User: A tryptophan sits on a loop at this site on the effector-binding domain of an Actinomycetes transcriptional regulator. How do mutations change a helical minibinder's fit there?

Target: MTDFSVDEARAVSTAIVRVENAPMNALEPIFDATFAALGPLIETAGISPMGAPFAMYSRFSDDWQHCDIEVGVPVEVALPQAIEIPGADGKPIFIEPSELPGGKVATMLYVGAYDGLKGAWESFTDALTEEGYRPDMPCWEVYLTEPTPEADPNTMRTGLNTRVE

Starting binder: EPNIFDFLSLIGIYLGFKYPEGSLKDVDPEILKEAQRAFFQAAYKAAMEGKIDEFLEESREYAERLHEMNEEEVKELIEFLKSVIES

Expert: The binder's first helix lies along an aromatic-rich surface, flanked by charged residues and that tryptophan, W64. All structures and binding effects here are computed, not measured.

User: Binder A63, in helix 3, rests against target Y114. What does A63R do?

Expert: It is predicted to improve binding. Arginine forms a salt bridge with target D115, probably because its long, positive side chain reaches where alanine cannot. This mutant becomes the parent sequence.

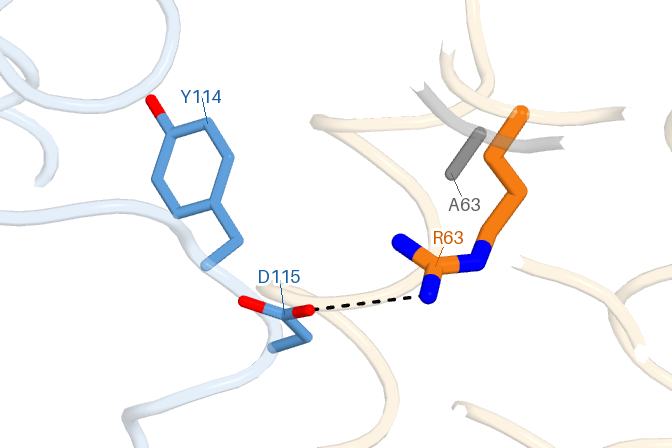
A63R near target Y114 and D115, with the old side chain gray, the new one orange and target residues blue. In every panel, a dashed line is a polar contact in that particular model; the text counts only contacts that most of the models share.

User: In helix 1, I11 packs against target L27, F31 and Y143. What about I11G?

Expert: Computed binding goes up. Glycine only grazes the target, but binder Y14 gains contact with target F31, and binder L15 trades target Y114 for F35. Removing bulk may let the helix settle better. G11 is carried forward.

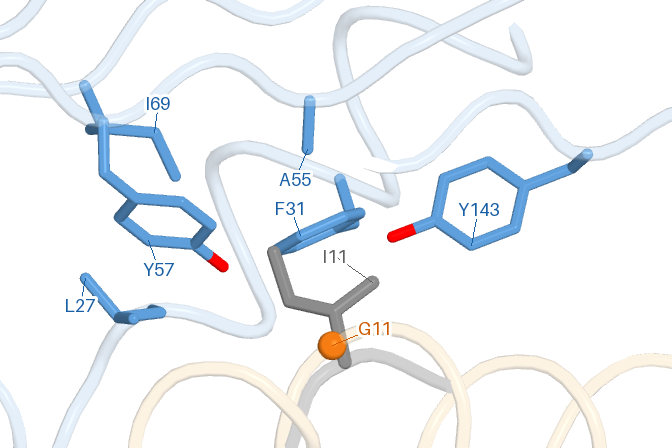
I11G with target L27, F31, Y57 and Y143.

User: Loop residue K18 lies against target D32 and forms a salt bridge with it. And K18R?

Expert: Computed binding is about the same. Arginine keeps the bridge, so either positive side chain seems to serve. The parent sequence stays.

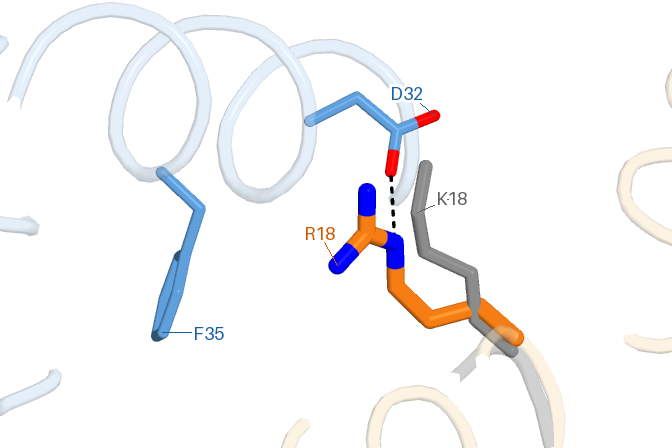
K18R beside target D32 and F35.

User: Suppose K18R comes with G12A and Y19R. G12, in helix 1, brushes target Y114, L117, E141 and Y143, while Y19, in the loop, has no steady contact.

Expert: This mutant is expected to be a stronger binder. A12 packs against target Y114 and Y143, R18 keeps its bridge, and R19 skims target P149. Binder S9 also gains a hydrogen bond to target E141. Alanine may fill a small gap and steady the helix, but its effect cannot be separated from that of Y19R. All three mutations join the parent sequence.

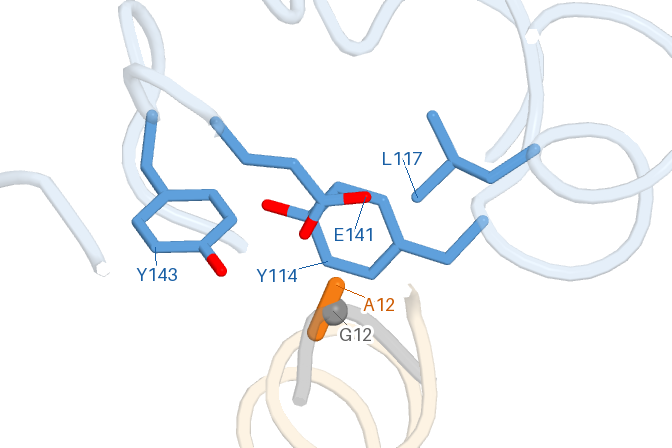
G12A among target Y114, L117, E141 and Y143.

User: D53, in helix 3, now only grazes target D115 and K118. How does D53S fare?

Expert: It is predicted to leave binding essentially unchanged. Serine makes no steady contact, suggesting that the aspartate contributes little. It is not adopted.

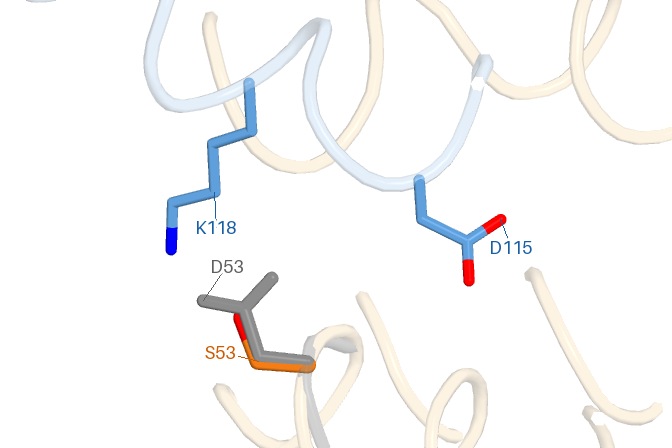
D53S near target D115 and K118.

User: On the same helix, L56 packs against target D115. What about L56S?

Expert: Computed binding goes down sharply, so leucine stays. Serine still touches D115, and the contacts do not explain the drop. Leucine may help hold the binder's own helices together.

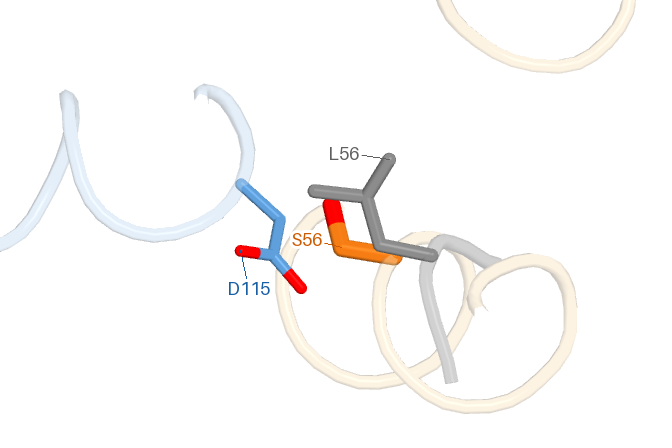
L56S beside target D115.

User: What about S9T, A12G and I13T in helix 1? S9 touches target L117 and hydrogen-bonds to E141, A12 meets target Y114 and Y143, and I13 also meets Y114.

Expert: Together they are predicted to impair binding severely, and are discarded. No reliable binding arrangement emerges. Glycine and threonine may weaken both the helix and its packing on target Y114, though no single mutation can be blamed.

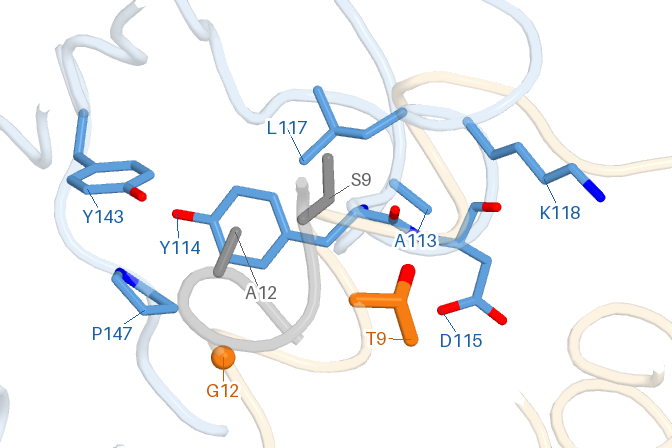
S9T and A12G overlaid on the parent's pose, near target Y114, L117 and Y143.

User: In helix 1, F5 lies on target W121, E122 and T125, and F7 on target M24 and W64. R18 pairs with target D32. What follows from F5N, F7M and R18K?

Expert: A much weaker binder is expected, and the parent sequence stands. The binder shifts, and none of the new residues holds a steady contact. Since lysine served at position 18 earlier, losing the aromatic rings is the likelier cause.

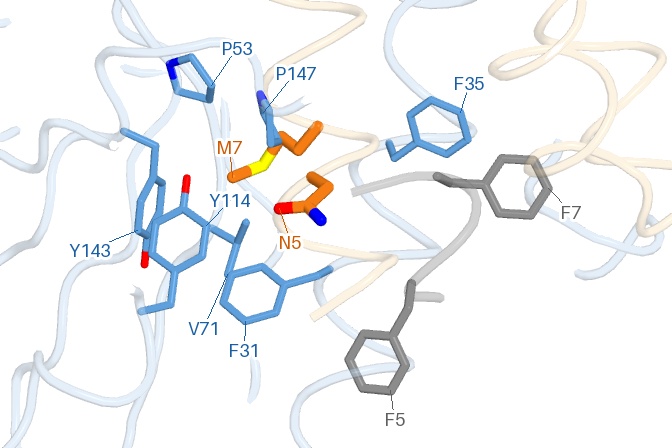
F7M and F5N, with the old binder overlaid on the new pose, near target F31, F35, Y114 and Y143.

User: D6, in helix 1, forms a salt bridge with target K118, I13 contacts target Y114, and M48, in helix 2, brushes target D63 and W64. What about D6Y, I13F and M48V?

Expert: Computed binding goes down steeply, so none is kept. The binder has no dependable placement. Losing a charge pair while adding bulky rings could be responsible, but the effects are not separable.

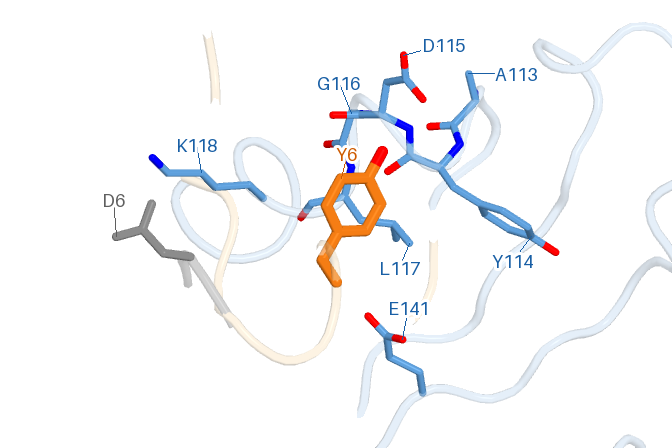
D6Y overlaid on the parent's pose, near target Y114, L117 and K118.

User: Consider I13A, L15D and R63K. I13 meets target Y114, L15 sits against target F31, F35 and Y143 from helix 1, and R63 pairs with target D115.

Expert: The combination is predicted to impair binding greatly and is dropped. Its position on the target is uncertain. Placing aspartate's charge among aromatic rings is plausibly costly, though the other mutations may contribute.

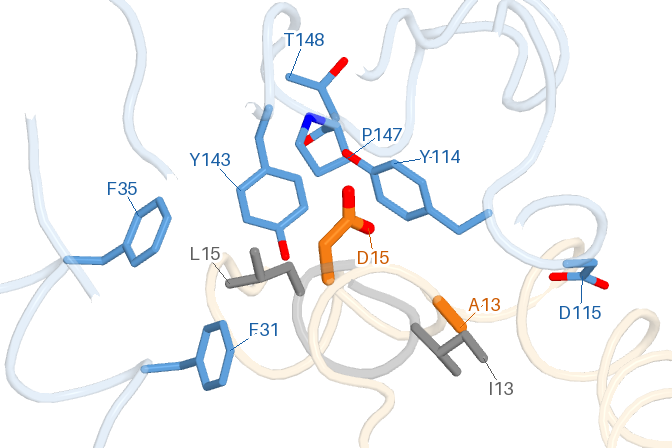
L15D and I13A overlaid on the parent's pose, near target F31, F35, Y114 and Y143.

User: P2, in the opening loop, lightly touches target W64. What does P2V do?

Expert: It is expected to give a weaker binder, so proline remains. Valine touches W64 just as lightly, and binder D53 even gains a salt bridge with target K118. The contacts leave this loss unexplained.

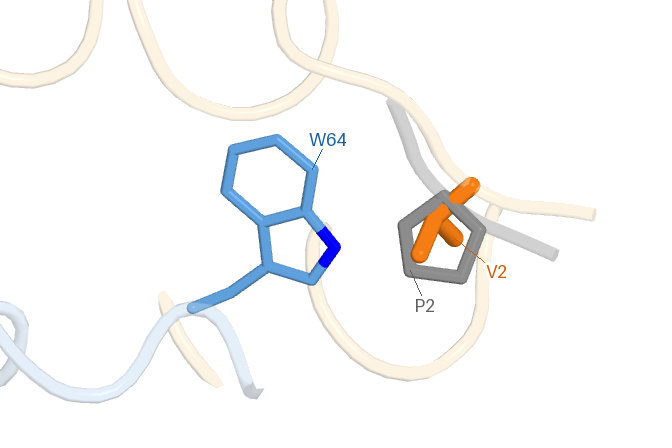
P2V beside target W64.

User: I4, in helix 1, packs against target F60 and W64, while F5 and F7 cover target W121 and W64, among others. What about I4V, F5L and F7L?

Expert: Computed binding goes down a long way, and the mutant is set aside. No convincing complex is predicted. All three side chains stay hydrophobic but shrink, suggesting that size or ring shape matters somewhere in this group.

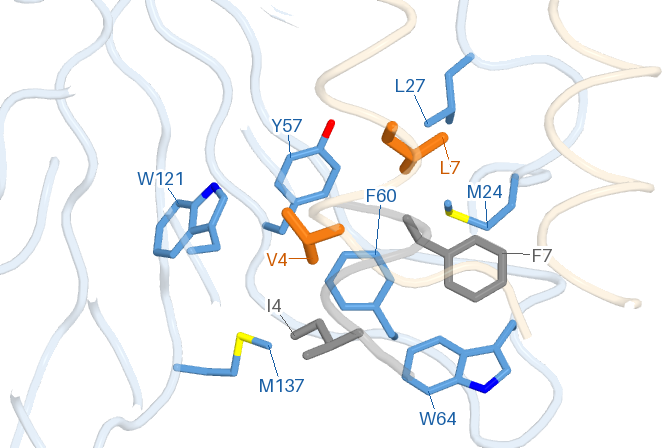
I4V and F7L overlaid on the parent's pose, near target M24, F60, W64 and W121.

User: N3, just before helix 1, only skims target W64. And N3F?

Expert: This is expected to be a far weaker binder, with no trustworthy placement. So faint a contact explains little, but asparagine often caps the start of a helix, which phenylalanine cannot do. N3 stays.

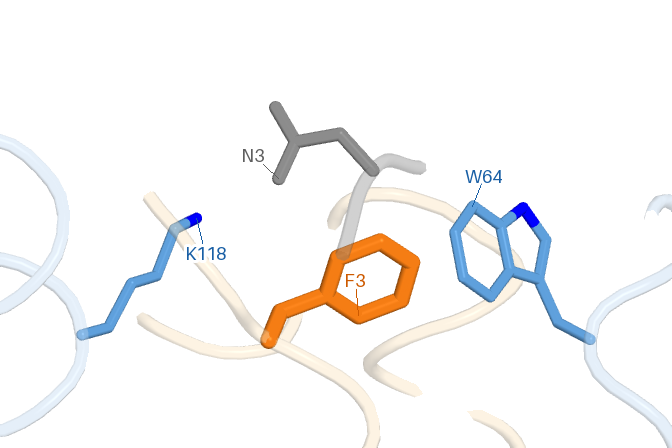
N3F overlaid on the parent's pose, near target W64 and K118.

User: S9 touches target L117 and hydrogen-bonds to E141. What happens with S9E?

Expert: It is predicted to impair binding heavily, and serine is retained. No clear binding mode remains. Glutamate probably crowds the spot and repels the negative charge of target E141.

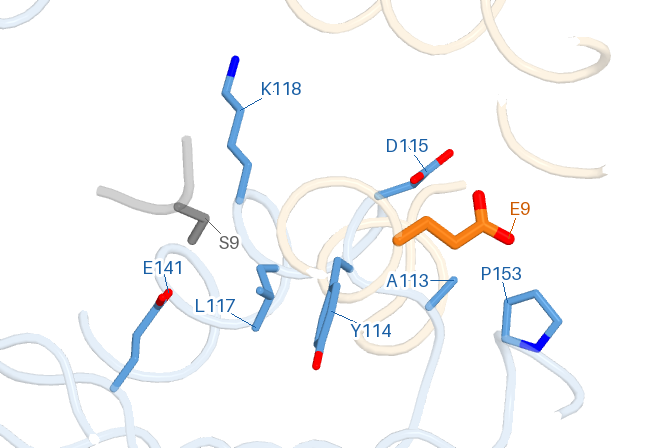
S9E overlaid on the parent's pose, near target L117, K118 and E141.

User: R18 and R63 pair with target D32 and D115, while R37, in helix 2, grazes target E28. What about R18Y, R37E and R63V?

Expert: Computed binding goes down drastically, so the arginines stay. The binder cannot be placed with confidence. Removing positive charges that face acidic residues, and adding a negative one, likely hurts collectively.

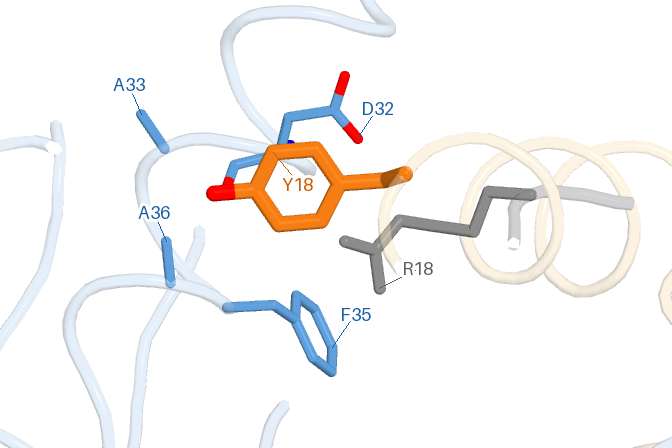
R18Y overlaid on the parent's pose, near target D32 and F35.

User: F40, in helix 2, lies along target N25, A26, L27 and E28. How does F40M compare?

Expert: Computed binding hardly moves. Methionine loses N25 but keeps the rest, so a flexible hydrophobic chain apparently can replace this ring. The parent sequence keeps F40.

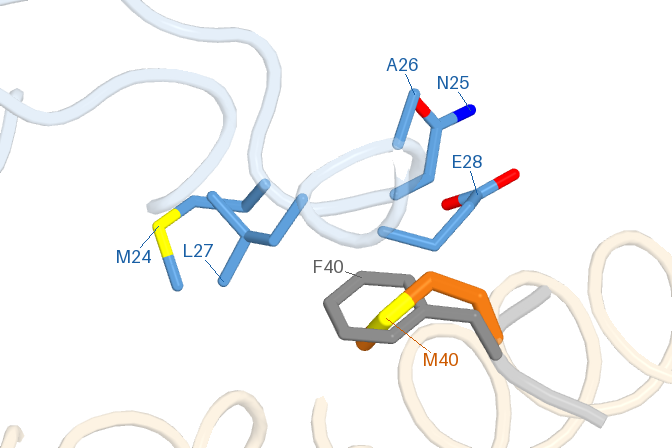
F40M along target M24, N25, A26, L27 and E28.

User: Which design comes out best, and what does this target want?

Expert: The best carries I11G, G12A, K18R, Y19R and A63R. It is expected to be a much stronger binder than the start, and its interface is confidently predicted.

Final binder: EPNIFDFLSLGAIYLGFRRPEGSLKDVDPEILKEAQRAFFQAAYKAAMEGKIDEFLEESREYRERLHEMNEEEVKELIEFLKSVIES

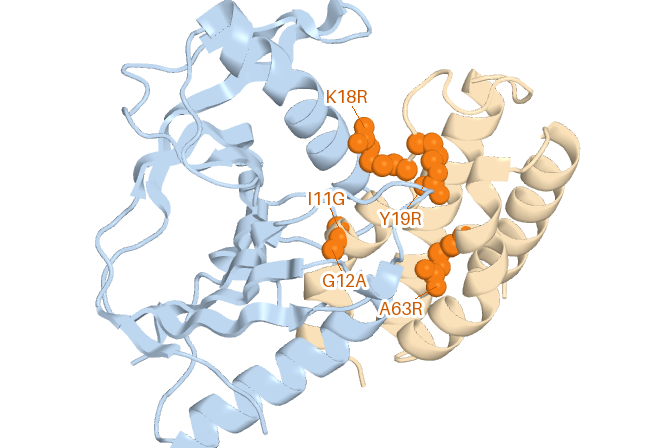
The final complex, with the target pale blue, the binder pale orange and side chains that differ from the start as orange spheres.

The predictions favor a first helix with large hydrophobic residues: binder I4, F5, F7 and L8 against target F60, W64 and W121, and binder Y14 and L15 around target F31. Between them, they favor small residues: serine at 9 for target E141, glycine at 11, and probably alanine at 12, with binder I13 alongside on target Y114.

At the edges, they favor complementary charges: arginine at 63 for target D115, lysine or arginine at 18 for target D32, and possibly aspartate at 6 for target K118. Position 40 accepts phenylalanine or methionine, and 53 aspartate or serine.

They disfavor glutamate at 9 and the replacements P2V, N3F and L56S. On evidence from combined mutations only, they also disfavor shrinking the first helix's phenylalanines, putting a charge at 15, or stripping the arginines that face the target's acidic residues.